# Fitting a helical minibinder to an arginine-rich surface

An arginine lying beside a proline and a leucine gives this site a distinctive feature: a charged tip that can pair with an acid, on a long stem against which nonpolar side chains can rest. It is one of many arginines on this face of the target, an NADPH-dependent FMN reductase-like domain-containing protein from Bacteroidales.

Target sequence: MRVLIINSSPRRKGNISRLLDRAAQVAVSAGADCRVINLYDKNIRQCVACMVCRTKLSCPIPDDMSEIADAITQADRIVIGAPCYWANMPGVLKTMFDRLVYLFIAKSRRGLPLPLLKGRKALIISTATTPMPFARLFGQTSGTVKSIRRILKLGGIKAIPSIQIGGTMDRDISDADLRRVDRRMTKLLK

Starting minibinder: NKKKKMFEIEMKYLKEMIKKVKKKIKKNKKQIRKLVRKIKKSGKNNRTDRRKLFRLIFKLADLKDELEELLGEFEDIKIELKKA

A model of the two together, with the target as the first chain:
């Protein structure tokens, strides 16, 4: 089983990164081949809408997106960690997705998207400084997760119930948070 | 104690959110059934009705995803409440 972890947080010692480190530990302990991509370590240029990928089935921009695309293609399970930025995913994660339309969606004759990544499952982990339930009610973590889930769904990737953690302003992640990661990762890896 | 009270508050809000989403799902399903019956009765599948049906189907999928999210979180809190 091949697990890809995509970390969209800039802070390697922050809460998202720590939650993803725990997810990687569970994956390795279960015998999975686990790969971690930290997006802030990668050269990811913005999509320029050239439309070349609609015919060539790859993006011509020569940067780290080829590595990321290959990793997604090879993965059986995907874990995405995203702090809440303006009730949405961080810009680097959105920039990554903008470069991957050709990988996720085929063009149908009727204009409907045809998913290209069926059979894969994903887990989304998001954090916000606002305490629960307000982080969910105000669309902070829930908006972030919803945006990512919609993209994954268009590609045919099934997202299991996410982990949304609020109240991180004045506390570190707890043992309860880590137990949630353990349970969700166990479910993801089945 | 403080940890247990926090989980109880969170569980209360999750129960309310789950109830609201279930109600929205039920309403959305009724709208889909009504529109499907309208299309079958008229014998026409015009562009306006197709677009409305497509929108309702996508909204239903989003609501079902939200329900799964809330139920998963509710189960997590329930487990933690037993430990507290």

All complexes described here are computer models, and the binding outcomes are predicted from them rather than measured.

The binder has 84 residues, so every residue numbered above 100 belongs to the target. The arginine in question, R136, touches binder M17 and L70 and forms a salt bridge with E73. Along the binder's second helix, D62 pairs with target R150, D65 with K153 and E69 with R149, while D76 and E80 face a cluster made of R179, R180, R183 and R184.

Each candidate is built on the baseline, the best design so far, and compared with it.

## The acidic face of the second helix

The first candidate, L70F+E73I+K83E, is predicted to weaken binding. I73 still touches target R136 but cannot pair with its charge, and F70 loses the hold that leucine had on the same arginine. E83 turns a repulsion with R179 into a salt bridge, although E80 gives up its own bridge there. The losses around R136 may outweigh the gains, and the starting design remains the baseline.

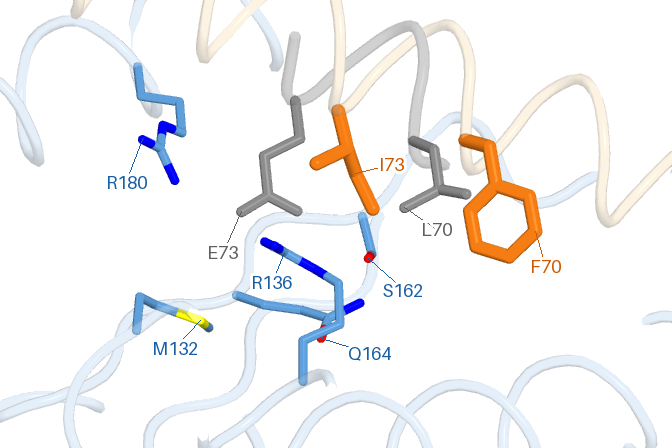
E73I and L70F near target R136, S162 and R180, with old side chains in gray, new ones in orange and target residues in blue. Dashes in these pictures mark polar contacts in a single prediction; a bond that most other predictions lack is treated as absent in the text.

With R47E+E68A+E69D, computed binding goes up, and all these edits are carried forward. The shorter D69 keeps the salt bridge to target R149 and the hydrogen bonds to S162, and adds a hydrogen bond to Q164. Binder D62 also gains a bridge to K153. Position 47 has no stable contact and 68 only grazes P161, so D69 is the likeliest contributor, though it is not tested alone.

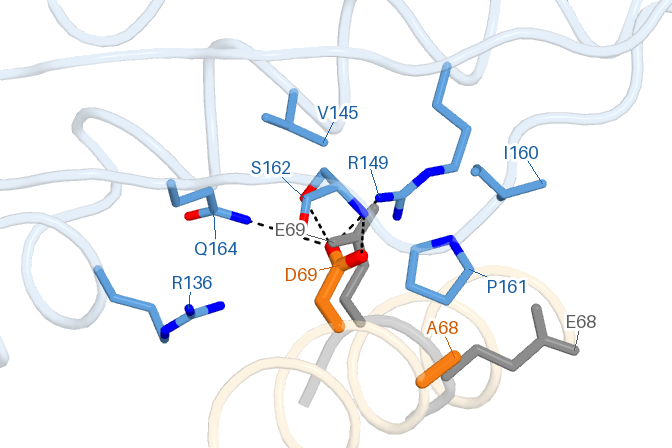
E69D and E68A beside target R149, P161, S162 and Q164.

A61S+E73K+D76W is computed to be unfavorable and is dropped. S61 gains a hydrogen bond to target K153, but K73 loses the bridge to R136. W76 lies against A176 and R180 and bonds to the A176 backbone, at the cost of aspartate's bridges to R180, R183 and R184. Removing acids from such a positive surface probably costs more than the new contacts return.

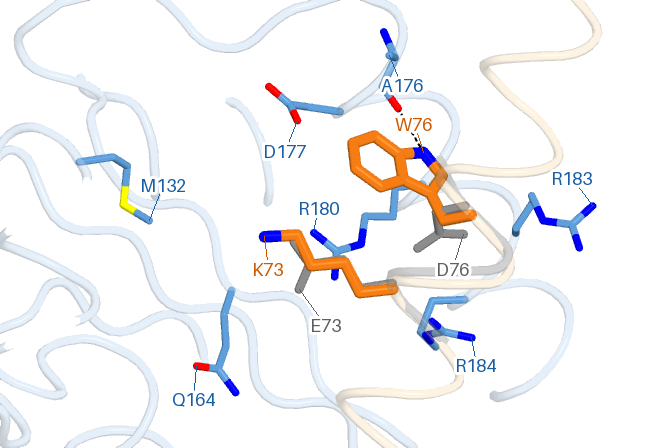
D76W and E73K with target A176, R180, R183 and R184.

D62S+K83R is predicted to strengthen binding and becomes the baseline. S62 gives up the bridges to target R150 and K153, while R83, like the lysine before it, rests against R179 despite their like charges. The gains appear elsewhere: binder F54 settles onto L112 and P113, and F58 onto K153. This suggests that nonpolar packing can more than repay lost salt bridges.

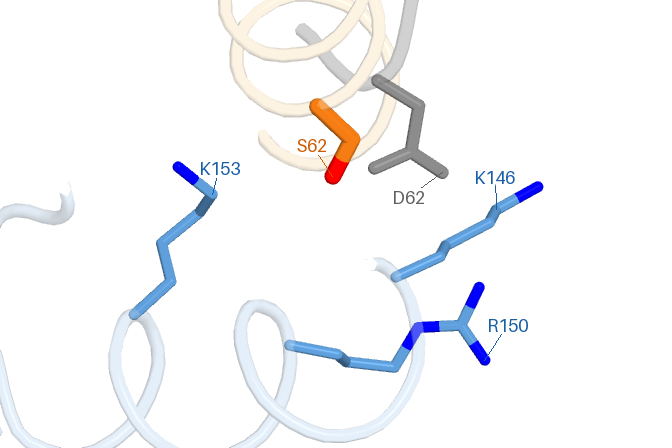
D62S near target K146, R150 and K153.

## Around the arginine cluster

Predicted binding is reduced by R51I+I79V+E80D, so the baseline stands. I51 remains at the fringe near target L112, and V79 still touches R183. The shorter D80 leaves A176 and R179 to pair with R180, which binder D76 stops bridging. The new acid may simply be taking its neighbor's partner.

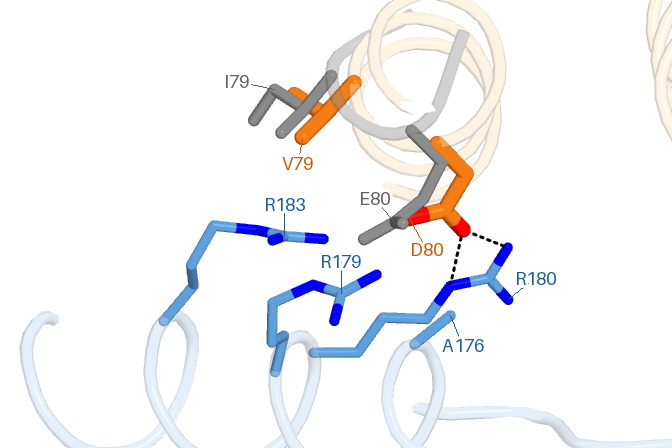
E80D and I79V facing target A176, R179, R180 and R183.

G72A+E73D+E80S leaves predicted binding essentially unchanged and is not adopted. A72 exchanges glycine's backbone hydrogen bond to target R184 for contact with P161, and D73 reaches R180 as well as R136. S80 loses the R179 bridge and only brushes A176. Gains and losses may cancel, or each may be small.

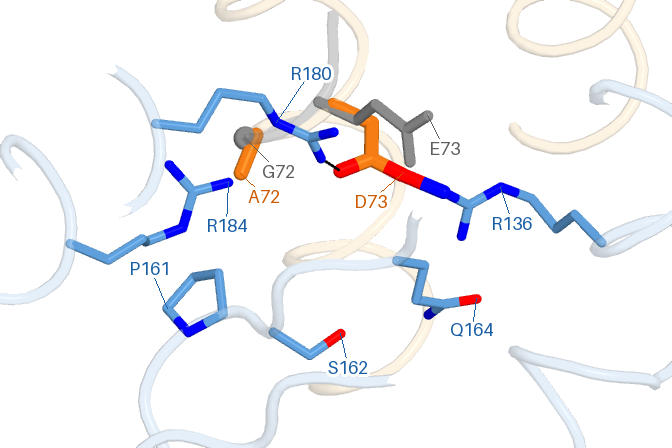
E73D and G72A among target R136, P161, R180 and R184.

For L14V+E80M, computed binding goes down, and neither edit is kept. V14 loses leucine's faint contact with target R136. Methionine preserves the packing of position 80 against A176 but has no charge to offer R179, which is a plausible source of the decline.

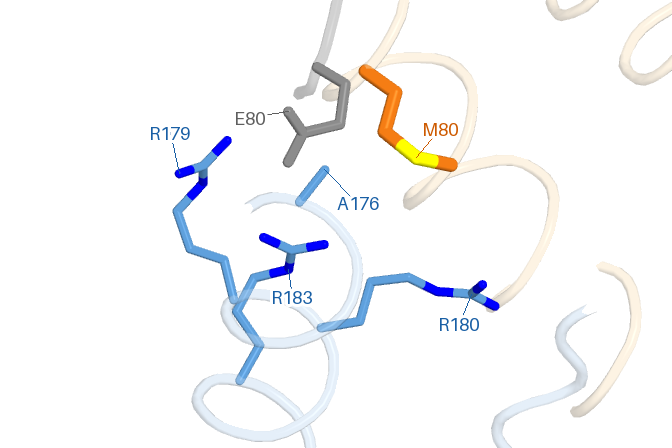
E80M beside target A176, R179 and R183.

D65G+L70F+E80D is predicted to weaken binding greatly and is discarded. G65 loses the bridge to target K153, and D80 again switches from R179 to R180. F70 stays against R136 this time, but binder M17 comes away from R136 and L137, perhaps displaced by the larger ring. With several regions disturbed at once, no single edit can be blamed.

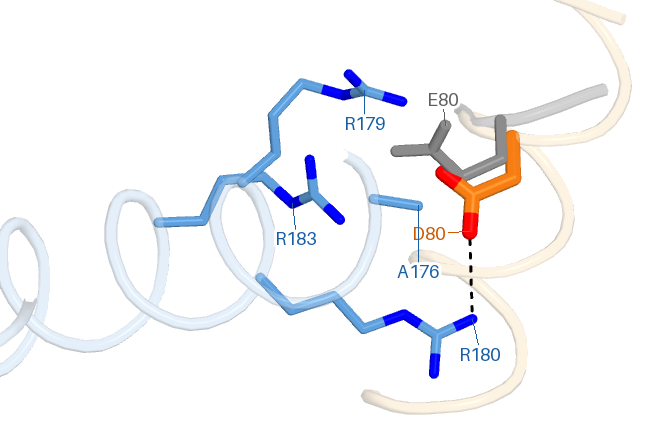
E80D with target A176, R179 and R180.

## The leucine patch and the middle of the interface

R50W+R51S+F54I is computed to be unfavorable, leaving the baseline in place. Replacing R50 removes a positive charge near target R110, but none of the new side chains finds a lasting partner. I54 loses phenylalanine's contact with L112 and P113, and the unedited F58 lifts off R150, K153 and L154. Positions 54 and 58 appear to support each other.

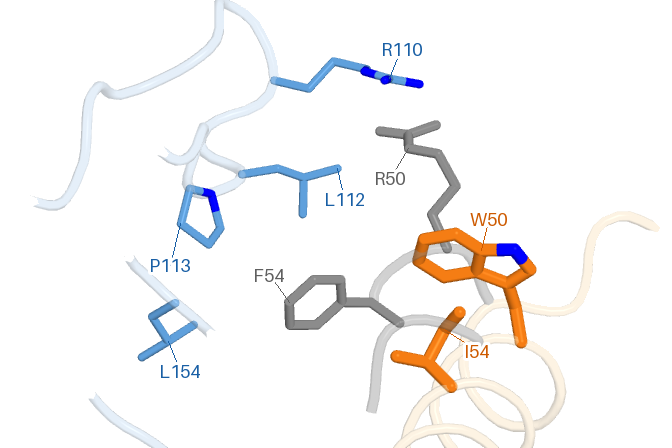
F54I and R50W near target R110, L112, P113 and L154.

Computed binding falls sharply with F54M+A61L+D65N, which is set aside. M54 does not hold target L112 and P113, and L61, though larger than alanine, makes less contact with K153. N65 stays against R149 but cannot form the K153 salt bridge. Binder F58 also loses K153 and L154, suggesting that this whole stretch of helix sits less well.

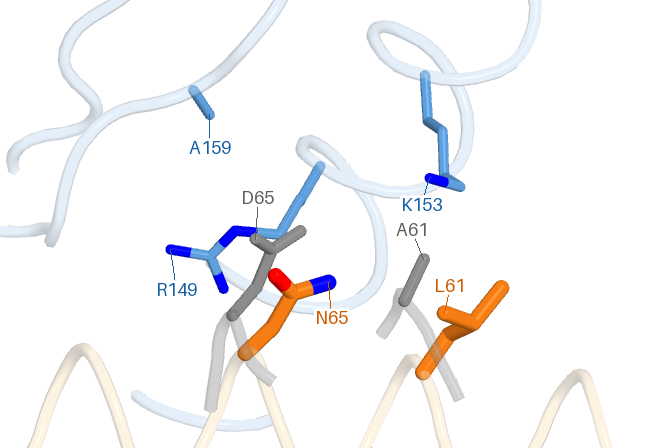
D65N and A61L beside target R149, K153 and A159.

L14K+F58L reduces predicted binding and is not kept. K14 brings a positive charge close to target R136, while L58 fails to maintain the ring's contacts with R150, K153 and L154. Now it is the unedited F54 that leaves L112 and P113, another sign of coupling. Both repulsion and lost packing could contribute.

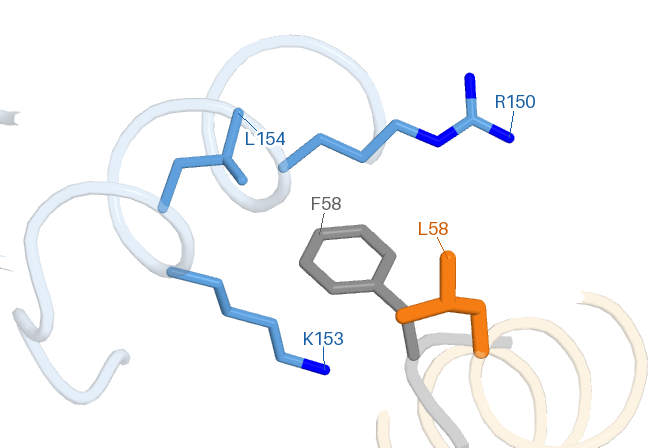
F58L facing target R150, K153 and L154.

D65Q+E66Y is computed to be strongly unfavorable, and the baseline stays. Q65 touches target R149 without bridging to K153. Position 66, whose acid only skimmed R149, now lays a tyrosine against R136. Farther along, binder F54 loses L112 and P113, so the cost may include a shift in how the helix lies.

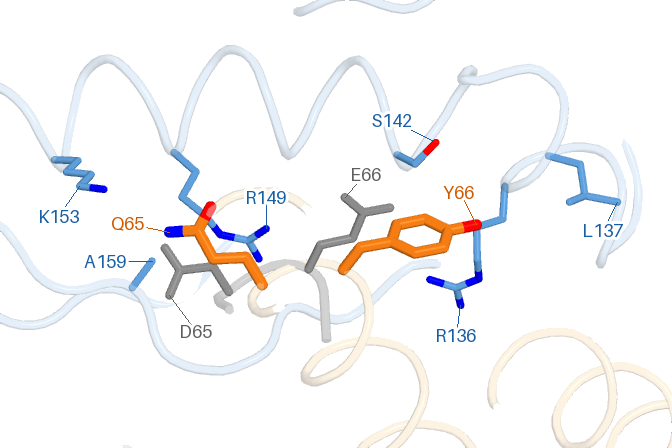
D65Q and E66Y with target R136, L137, R149 and K153.

With R50G+S62T+D69P, predicted binding is greatly reduced, and the edits are dropped. The model cannot place this binder reliably, so its contacts cannot be read. On chemical grounds, proline removes the acid that engaged target R149 and S162 and lacks the backbone NH that a helix needs. Glycine at 50 could loosen the same helix further.

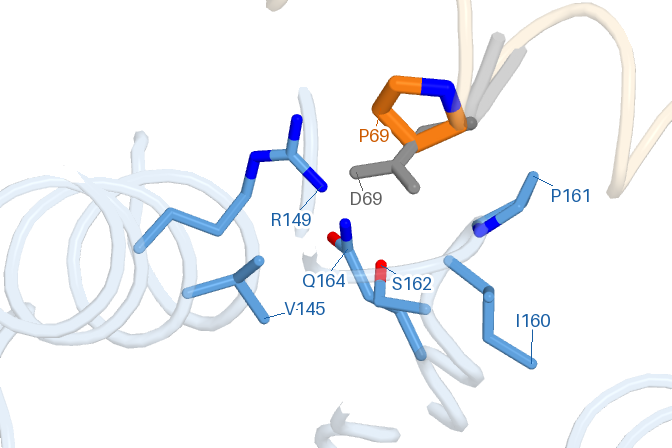
D69P with target R149, P161, S162 and Q164.

F54S+F58K+D65Q sends computed binding far down and is rejected. Neither S54 nor K58 keeps a stable contact where the phenylalanines covered target L112, P113 and L154. Q65 lacks the bridge to K153, and binder A61 loses that lysine too. A small polar group and a positive charge seem poorly suited to a nonpolar patch with a basic rim.

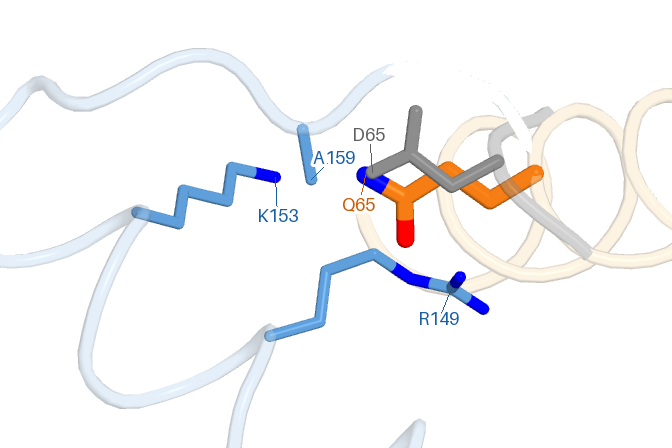
D65Q near target R149, K153 and A159.

F58M+D65G+G72A improves predicted binding and becomes the baseline. M58 lets go of target R150 but holds K153 and L154, and binder F54 extends its contact to L154. A72 trades the R184 hydrogen bond for packing on P161, and alanine generally favors a helix more than glycine does. G65 loses the K153 bridge and hardly reaches R149.

Both D65G and G72A appeared earlier in candidates that were not kept, which shows how little a combined result says about any one edit. The bridge from position 65 is evidently dispensable here, possibly because the neighboring nonpolar contacts hold.

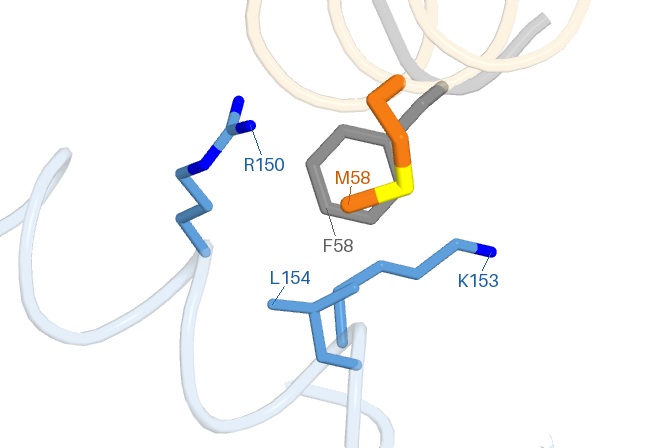
F58M beside target R150, K153 and L154.

## The ends and flanks of the interface

M58K+D76E is predicted to weaken binding substantially and is not carried forward. K58 loses target K153 and L154, and binder F54 detaches from L112, P113 and L154. E76 still bridges to R180 and R184, while R183 passes to binder E80. Since the acid's contacts change modestly, lysine at 58 is the likelier cause.

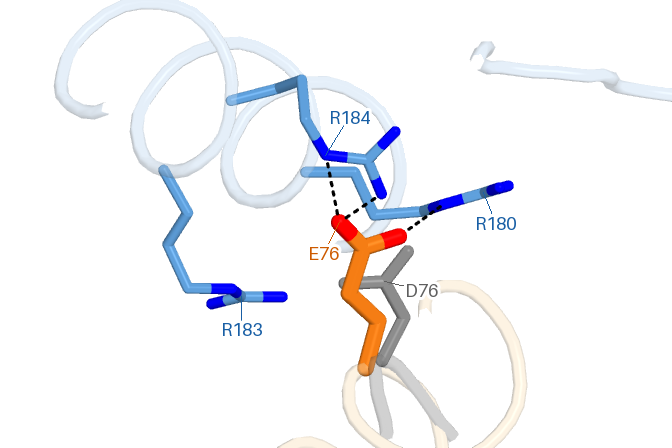
D76E facing target R180, R183 and R184.

Computed binding goes down with S62T+I79V+R83Q, so the baseline holds. T62 gains contact with target K146, V79 keeps R183, and Q83 sheds both the like charge and most of the packing at R179. These contacts do not clearly explain the result.

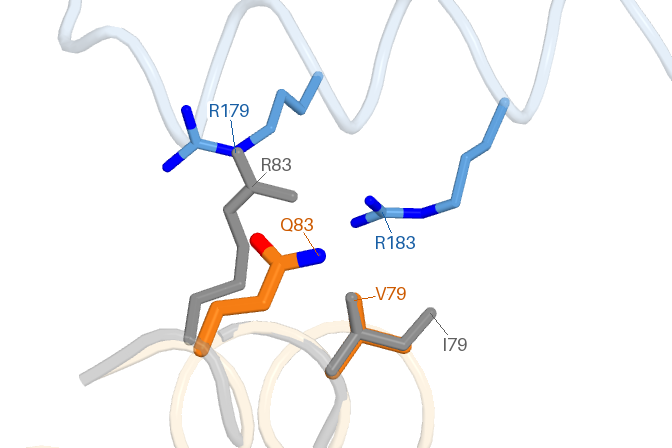
R83Q and I79V near target R179 and R183.

Y13M+K19R+A61D leaves predicted binding about the same and is not adopted. M13 rests on target P133 as tyrosine did, and position 19 stays out of contact. D61 keeps alanine's packing on K153 and adds a salt bridge, whose benefit may be offset by the cost of drawing charged groups out of water.

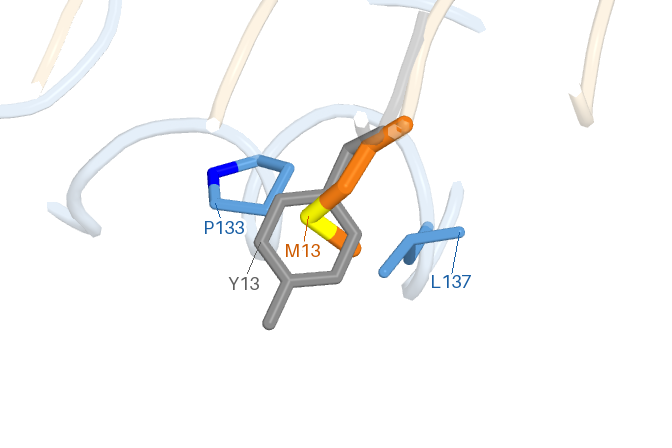
Y13M beside target P133 and L137.

## The whole interface

The best design carries R47E+F58M+D62S+D65G+E68A+E69D+G72A+K83R. Its predicted binding is much stronger than that of the start, and its interface is modeled with confidence.

Final sequence: NKKKKMFEIEMKYLKEMIKKVKKKIKKNKKQIRKLVRKIKKSGKNNETDRRKLFRLIMKLASLKGELADLLAEFEDIKIELKRA

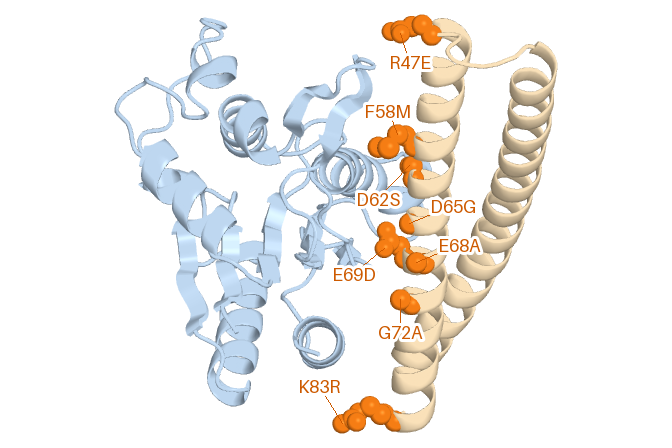
The final complex, with the target in pale blue, the binder in pale orange and side chains that differ from the start as orange spheres.

The predictions favor a binder that combines well-placed acids with a nonpolar anchor. Aspartate suits position 69, where it engages target R149, S162 and Q164. An acid at 73 meets R136, D76 serves R180, R183 and R184, and glutamate at 80 reaches R179 where aspartate does not.

For the anchor, the models favor phenylalanine at 54 over target L112 and P113, with methionine or phenylalanine at 58 against K153 and L154. Small residues are accommodated at 61, 62, 65 and 72. Binder Y13, M17 and L70 cover the area around P133, R136 and L137, and I79 rests on R183.

The changes to avoid, all judged in combination with other edits, are lysine at 14, 58 or 73, replacement of F54, leucine at 58, proline at 69, and bulky rings at 70 or 76. Even on this positive surface, an extra salt bridge does not assure better predicted binding: the favored designs pair their acids with arginines while keeping the leucine patch covered.